Engineer: The target is a cupin from Pseudomonadota, possibly one domain of the full protein, and the binder is a nanobody. Residue numbers simply count along each chain, not by an antibody scheme.

Target sequence: MKYRKMLLSTLLFTSLAMAEGVEVQPAATQSVTAGDARYFSGNVTVSSRFQRPSPARVGGGVVTFAPAARTAWHTHPLGQTLLVTSGSGWVQEWGKPARKIAAGDTVWIAPKVKHWHGASVQQGMSHLAISEQLEGETVTWMEKVADRDYPR

Starting nanobody: QVQLVESGGGSVQPGESLRLSCQASGRISDLDSVAWYRQAPGKQRELVARIQPLGFIFYGDSAWGRFTISRDNTRNTVYLQMTSLNVEDTAVYYCNGRLYDPTKDGEVYDYWGRGTQVTVSS

No binding was measured: the structures, and every effect discussed here, are the output of a structure prediction model. The first variant is P102R, in CDR3. P102 has no steady contact with the target. What does arginine do there?

Analyst: The substitution is computed to be strongly favorable, so P102R is carried forward into the current lead. R102 now packs against the target's R38 and M142, and the whole binding pose shifts. The likely gain is reach: a long side chain touches a surface that proline did not. Charge is an unlikely reason, because R102 sits close to R38, which is also positive.

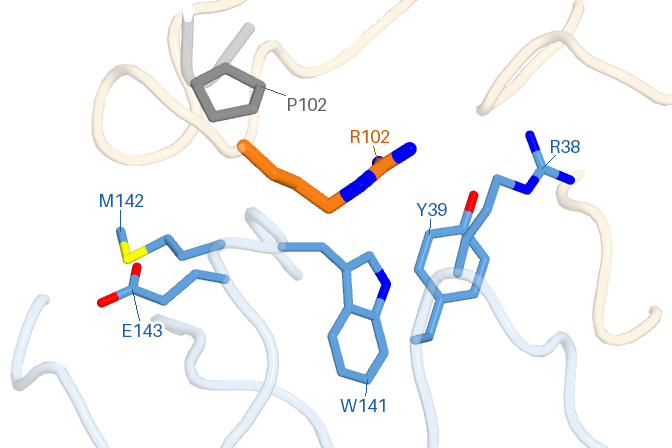
Close-up of P102R, with the old side chain in gray, the new one in orange and target residues including R38, Y39 and M142 in blue. Each close-up shows one of several predicted models, with close polar atoms joined by dashes; the text follows the consensus of the predictions, so the two can differ.

Engineer: Next is P53A/F58Y, both in CDR2. P53 packs on the target's Y39, and F58 packs on its Q133. Does the pair help?

Analyst: It ranks higher than the current lead, and both substitutions are kept. A53 still packs on Y39. Y58 reaches further than F58 did, touching the target's Q51, Q133, G136 and T138. Nearby, the binder's L54 moves its packing from G35 to Y39. Tyrosine's added polarity may suit the mixed surface around position 58, but the two changes came together, so neither can take the credit alone.

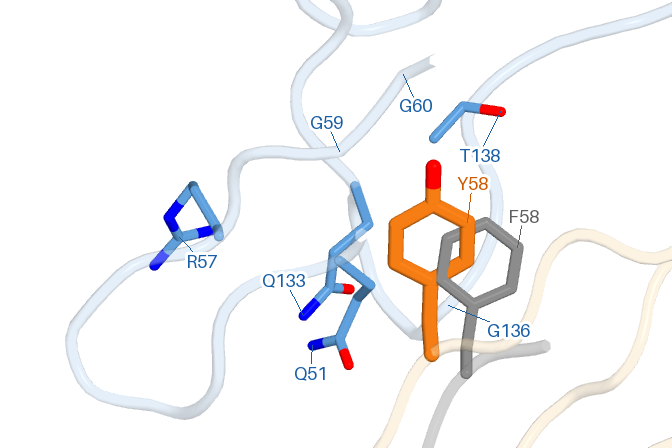
Close-up of F58Y, with target residues including Q51, Q133, G136 and T138.

Engineer: Now D32W/F56T/Y100I. D32 in CDR1 forms a salt bridge with the target's R38 and also hydrogen-bonds to and packs on Y39. F56 packs on V46, R49 and G60. Y100 hydrogen-bonds to E137 and to the backbone of V139, and packs on T140 and W141. What happens when all three change?

Analyst: The variant is predicted to weaken binding severely, and the current lead stays. The model no longer settles on a reliable placement, so there are no new contacts worth reading. One plausible factor is the loss of D32's negative charge opposite R38, though three substitutions at once leave the blame unassigned.

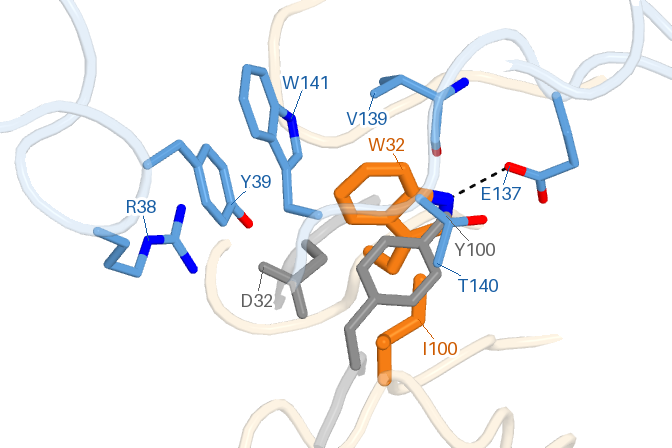
Close-up of D32W and Y100I, with target residues including R38, Y39, E137 and W141.

Engineer: L54F/I57V/T103A, then. L54 packs on the target's Y39 and F40, and its backbone hydrogen-bonds to R49. I57 only grazes Q51, and T103 has no steady contact. Is a larger aromatic at 54 useful?

Analyst: Not in this company: the variant ranks far lower, and the lead is unchanged. F54 keeps all of L54's contacts and adds W141, while V57 gains a backbone hydrogen bond to Q133. Elsewhere, F56 loses V46, Y58 loses Q51 and D61 loses S54. Those losses may matter, but the contacts don't fully explain so large a drop.

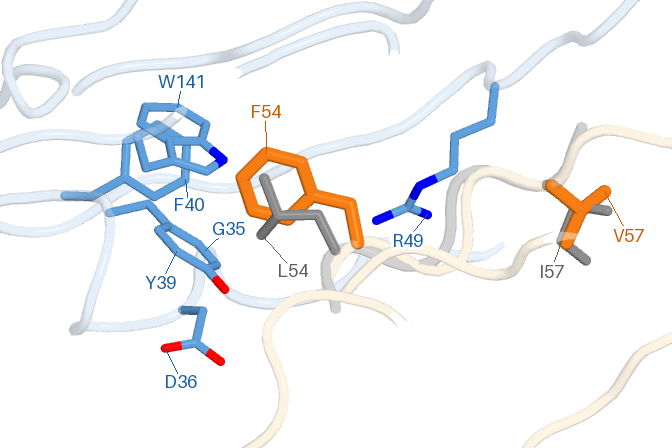
Close-up of L54F and I57V, with target residues including Y39, F40, R49 and W141.

Engineer: What about F56Q/Y59N? F56 packs on the target's V46, R49 and G60, whereas Y59 makes only slight contact with Q133.

Analyst: That is computed to be unfavorable, and the lead stands. Q56 swaps the packing for a hydrogen bond to the backbone of the target's F50. N59 still makes only slight contact, now with Q51 and Q133. The likely cost is the loss of a large aromatic surface at 56, although the second substitution keeps that from being certain.

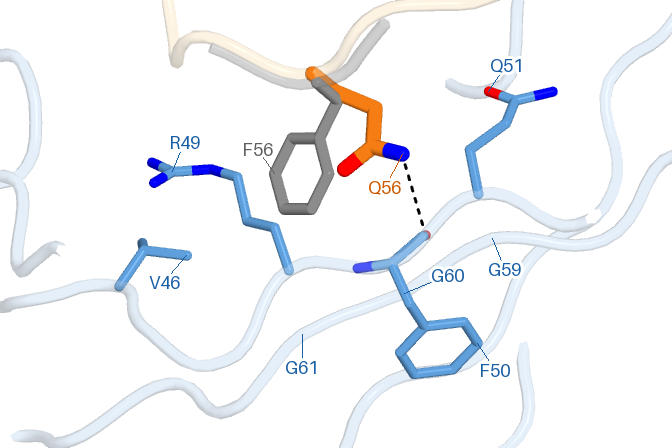
Close-up of F56Q, with target residues including V46, R49, F50 and G60.

Engineer: Then S29T/L54T. S29 touches the target through a backbone hydrogen bond to R38, and L54 has the packing on Y39 and F40 plus its backbone bond to R49.

Analyst: This variant ranks lower, so neither substitution is kept. T29 preserves the backbone bond to R38, and T54 preserves the one to R49. T54 still packs on Y39 but loses F40, and the pose shifts. Threonine is smaller and more polar than leucine, which probably makes it a poorer partner for F40.

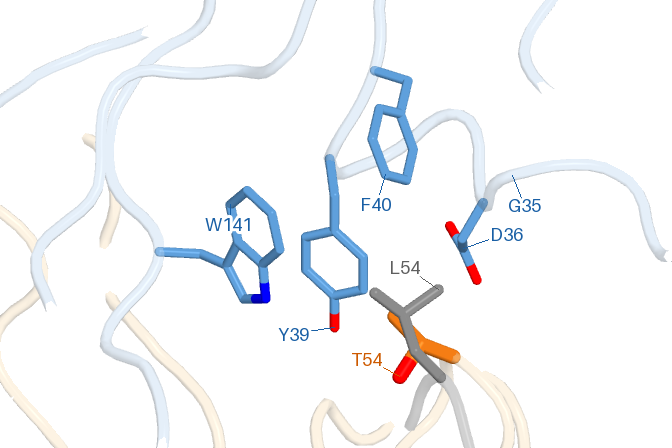
Close-up of L54T, with target residues including Y39, F40 and W141.

Engineer: A53N/Y58L tests two CDR2 positions again. A53 packs on the target's Y39; Y58 packs on Q51, Q133, G136 and T138. Can leucine replace the tyrosine?

Analyst: The pair is computed to be neutral, and the current lead is retained. N53 still packs on Y39. L58 gives up Q51, picks up E137 and keeps the rest. The pose shifts, and the binder's R50 trades its packing on G136 and E137 for a hydrogen bond to G136's backbone. Leucine perhaps offers enough greasy surface to hold most of this patch, but an offsetting effect from A53N can't be excluded.

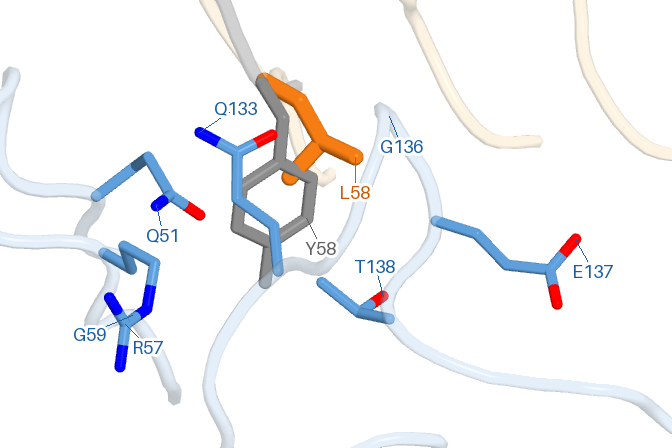
Close-up of Y58L from the A53N/Y58L variant, with target residues including Q133, G136, E137 and T138.

Engineer: Y58L returns in D32P/Y58L/Y100T. D32 brings the salt bridge to the target's R38 and its contacts with Y39, Y58 the same four-residue packing, and Y100 the hydrogen bonds to E137 and V139's backbone plus packing on T140 and W141.

Analyst: Here the prediction is a large weakening of binding, and nothing is carried forward. P32 packs on Y39 but has no charge to pair with R38. L58 holds Q133, G136 and T138, while T100 keeps only a hydrogen bond to W141's backbone. Since Y58L was neutral alongside A53N, the changes at 32 and 100 look the likelier causes, but the variant doesn't separate them.

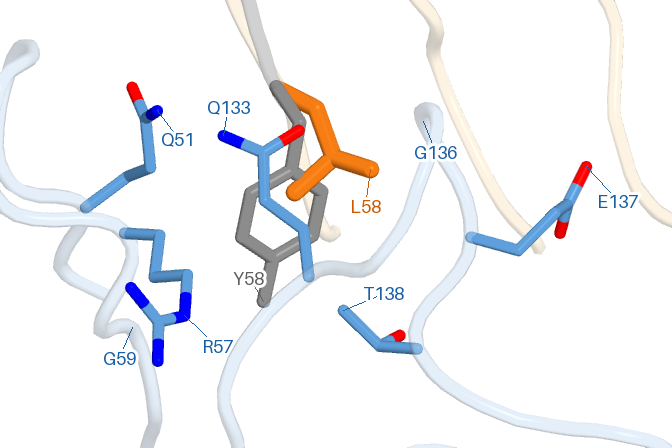
Close-up of Y58L from the D32P/Y58L/Y100T variant, with target residues including Q51, Q133, G136 and T138.

Engineer: A53Q/R98H/D105E is next. A53 packs on the target's Y39 and R98 on its E137. D105 has a salt bridge with K114 and packs on M142, though it also sits near the like-charged E143.

Analyst: The variant ranks lower, and the lead stays as it was. Q53 gains a hydrogen bond to R38 as well as packing on R38 and Y39, and H98 hydrogen-bonds to E137. Against that, E105 loses the K114 salt bridge and just grazes M142, and R102 no longer packs on M142. The weakened CDR3 contacts may outweigh the gains, but no single substitution is isolated.

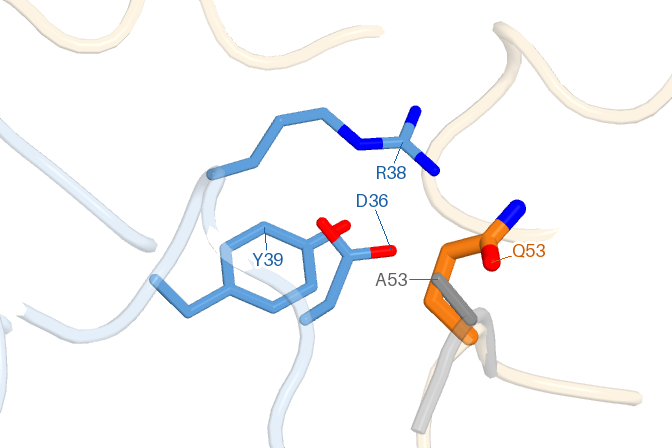
Close-up of A53Q, with target residues D36, R38 and Y39.

Engineer: How about D30F/S33N/L54Y? D30 offers a backbone hydrogen bond to the target's R38, S33 has marginal contact with E137, and L54 packs on Y39 and F40 with its backbone bonded to R49.

Analyst: It is computed to be strongly unfavorable, so all three are dropped. F30 keeps the backbone bond, and N33 gains a hydrogen bond to E137. Y54 hydrogen-bonds to D36's backbone and packs on Y39, but loses both F40 and the R49 bond. Tyrosine's size and polarity may fit poorly where leucine sat, with the usual caution about combined changes.

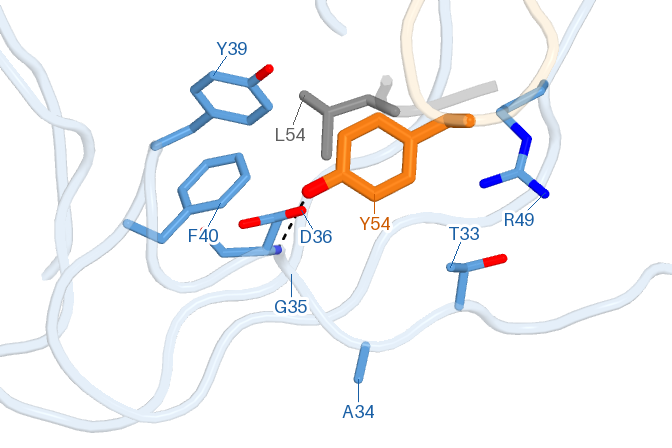
Close-up of L54Y, with target residues including D36, Y39, F40 and R49.

Engineer: L54F/Y58F puts phenylalanine at both CDR2 positions. L54 has the Y39, F40 and R49 contacts just described, and Y58 packs on the target's Q51, Q133, G136 and T138.

Analyst: This pair also ranks far lower, leaving the lead in place. F54 now packs on F40 and V46, having lost Y39, though its backbone still bonds to R49. F58 retains only Q133 and G136, and the binder's F56 loses V46. A bulkier ring at 54 may crowd its neighbors, and F58 lacks tyrosine's polar group; which matters more is unresolved.

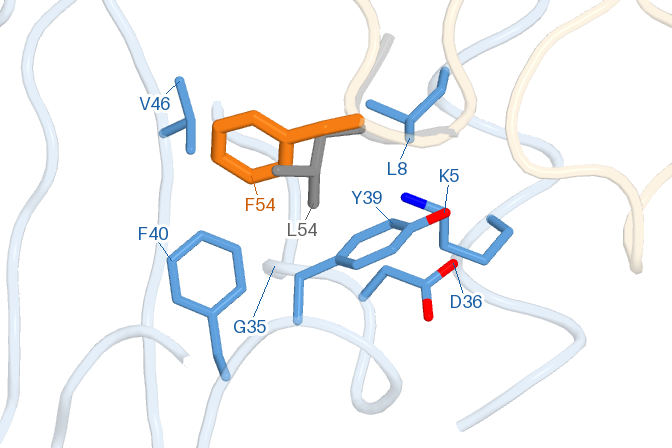
Close-up of L54F, with target residues including Y39, F40 and V46.

Engineer: R50H/L54D/Y58K changes the charges in CDR2. R50 forms a salt bridge with the target's E137 and packs on it and G136. L54 and Y58 have their packing on Y39 and F40, and on Q51, Q133, G136 and T138.

Analyst: Binding is predicted to weaken greatly, and the lead holds. The model finds no dependable placement, so the new side chains can't be assigned contacts. A plausible reason is that aspartate puts a charge where a greasy side chain had packed, while R50's firm positive charge is lost opposite E137.

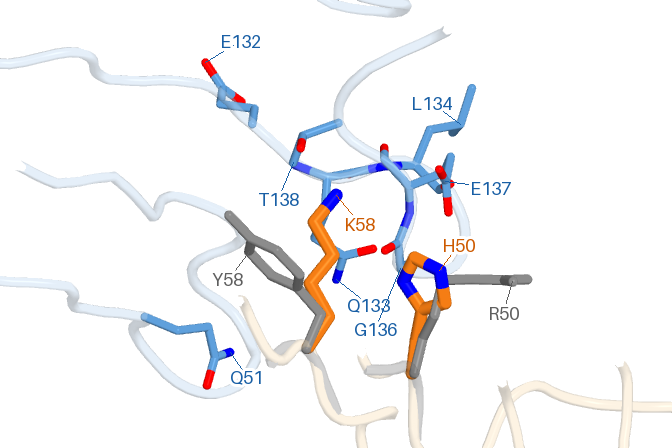
Close-up of Y58K and R50H, with the variant laid onto the earlier design's pose and target residues including Q133, G136 and E137.

Engineer: Y100H/D105Y/V108I works within CDR3. Y100 has its bonds to the target's E137 and V139 and its packing on T140 and W141. D105 has the K114 salt bridge, the M142 packing and the nearby E143. V108 has no steady contact.

Analyst: The trio is computed to be favorable, and all three substitutions join P102R, P53A and F58Y in the current lead. H100 packs on T140 and hydrogen-bonds to W141's backbone. I108 now packs on T140, while Y105 merely grazes M142. The binder's S33 bonds to E137, Y37 to E135 and Q52 to G136's backbone. Isoleucine's extra bulk may help at T140, but the gain belongs to the group.

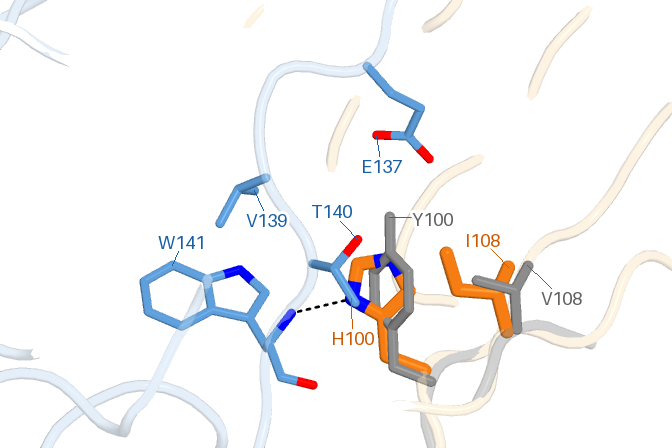
Close-up of Y100H and V108I, with target residues E137, V139, T140 and W141.

Engineer: L54V now stands alone. L54 still packs on the target's Y39 and F40, with its backbone bonded to R49. Is a slightly smaller greasy residue enough?

Analyst: It ranks lower, and L54 remains. V54 keeps Y39 and the backbone bond but loses F40. Elsewhere, D32 loses its salt bridge with R38 and Y58 loses G59, while Q52 exchanges its bond to G136's backbone for one to E137. With no other substitution involved, the drop belongs to L54V, probably because valine is too short to fill leucine's place.

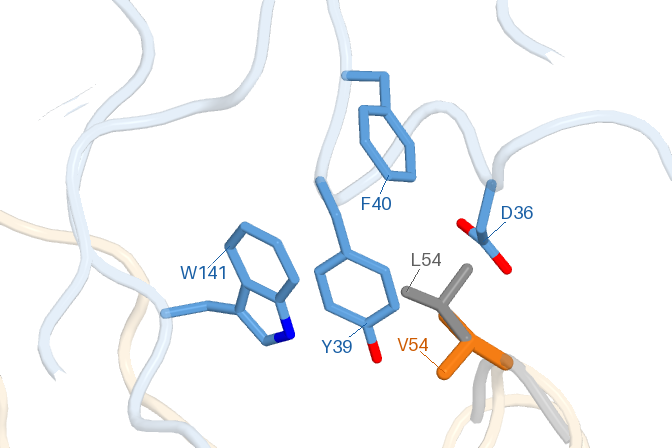
Close-up of L54V, with target residues D36, Y39, F40 and W141.

Engineer: A53P/R102M/K104A restores the original proline at 53. A53 packs on the target's Y39. R102 packs on R38, Y39 and W141 despite the like charge of R38, and K104 has a backbone hydrogen bond to E143.

Analyst: The result is predicted to be weaker binding, and the lead is kept. All three positions retain their direct contacts, M102 included. The losses lie elsewhere: Y37, L47 and R50 of the binder all let go of E135. The contacts don't show which substitution causes that, and easing the charge clash with R38 evidently isn't enough to produce a gain.

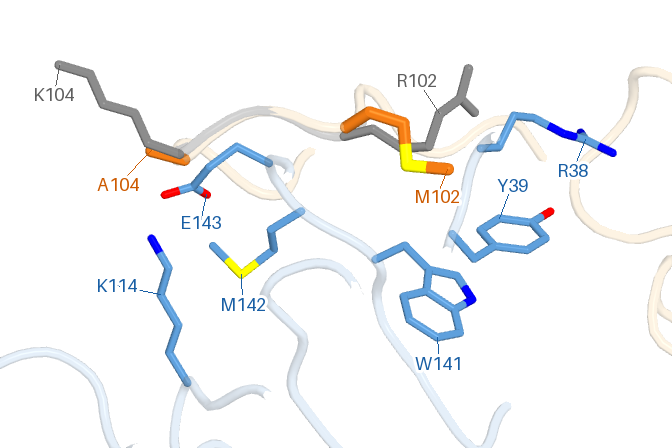
Close-up of R102M and K104A, with target residues including R38, Y39, W141 and E143.

Engineer: S33H is another single substitution. S33 now hydrogen-bonds to the target's E137. Would histidine do better?

Analyst: No, it is computed to be unfavorable, and serine stays. H33 only grazes E137. D32 also loses its salt bridge with R38, and Y37 and L47 lose E135, although R50 gains a bond to G136's backbone and W64 packs on Q51. The larger side chain may be disturbing its neighbors.

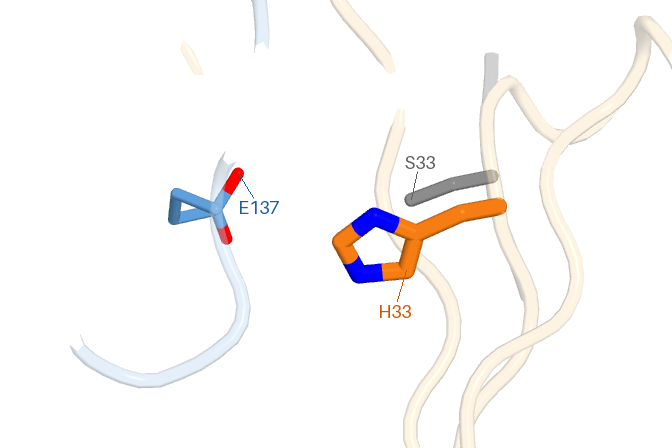
Close-up of S33H, with target residue E137.

Engineer: And S33R? It replaces the same hydrogen bond to E137 with a side chain that could offer a full positive charge.

Analyst: It still ranks lower, so S33 is retained. R33 does form a salt bridge with E137 and a hydrogen bond to G136's backbone. Yet Y37, L47 and R50 all lose their contacts with E135. As with histidine, size is a likely problem: the new contacts seem to come at the neighbors' expense.

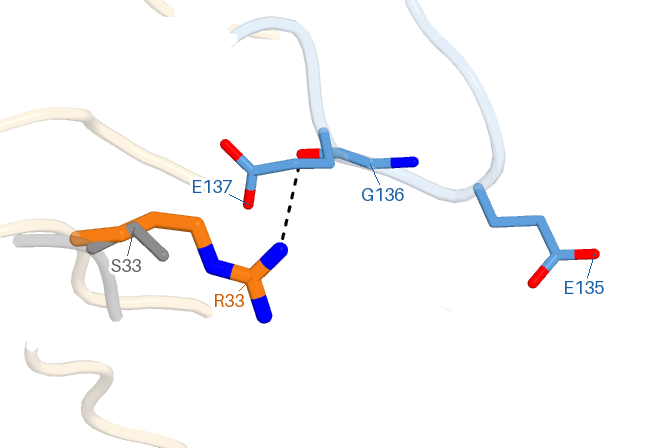
Close-up of S33R, with target residues E135, G136 and E137.

Engineer: A53P/H100N pairs proline at 53 with a change in CDR3. A53 packs on the target's Y39; H100 packs on T140 and hydrogen-bonds to W141's backbone.

Analyst: This is predicted to weaken binding, and the lead is unchanged. P53 and N100 reproduce the contacts of the residues they replace. However, L54 loses Y39, Y58 loses G59, and Q52 switches from G136's backbone to E137. Those shifts may contribute, but nothing here isolates either substitution.

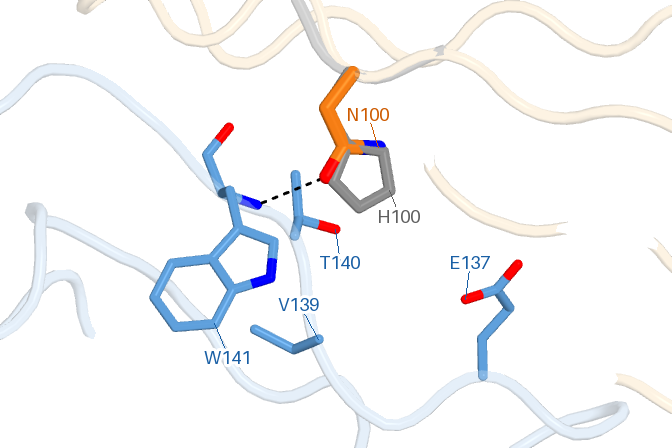
Close-up of H100N, with target residues E137, V139, T140 and W141.

Engineer: Which design finishes on top, and how does it compare with the start?

Analyst: The best is the one carrying P53A, F58Y, Y100H, P102R, D105Y and V108I. It ranks far higher than the starting nanobody, by prediction only.

Final design: QVQLVESGGGSVQPGESLRLSCQASGRISDLDSVAWYRQAPGKQRELVARIQALGFIYYGDSAWGRFTISRDNTRNTVYLQMTSLNVEDTAVYYCNGRLHDRTKYGEIYDYWGRGTQVTVSS

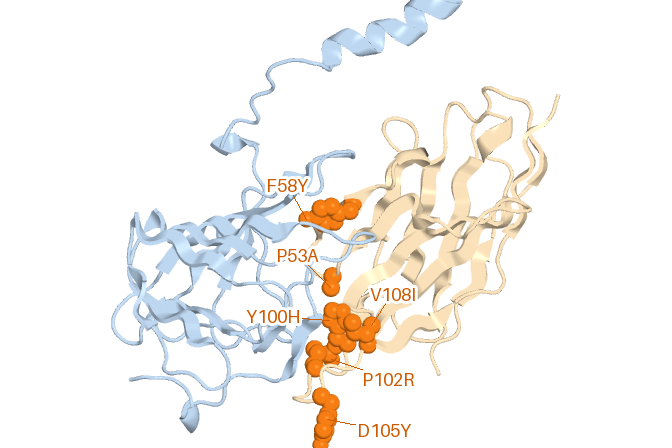
The whole final complex, with the target in pale blue, the binder in pale orange and the side chains that differ from the start as orange spheres.

Engineer: So what does this target want from a binder?

Analyst: The predictions favor matching charge at two places. An acidic residue at 32 faces the target's R38, and arginines at 50 and 98 face E137. Every variant that replaces one of these ranks lower, though always alongside other changes.

Between them, CDR2 needs greasy and aromatic surface. Leucine at 54 is the clearest case: valine alone ranks lower, and variants with threonine, phenylalanine, tyrosine or aspartate there do too. Phenylalanine at 56 covers V46, R49 and G60, and both variants lacking it fall. Position 58 favors tyrosine, with leucine perhaps tolerated. At 53, alanine is a safe choice, while proline gains no support.

Position 33 should stay small, since histidine and arginine each rank lower alone, even when arginine adds a salt bridge. In CDR3, a long side chain at 102 is favored, with arginine the best supported. Histidine at 100, tyrosine at 105 and isoleucine at 108 are favored only as a set.

What to avoid is bulk at 33, any departure from leucine at 54, and judging a substitution by its new contacts alone: several variants gain contacts and still rank lower.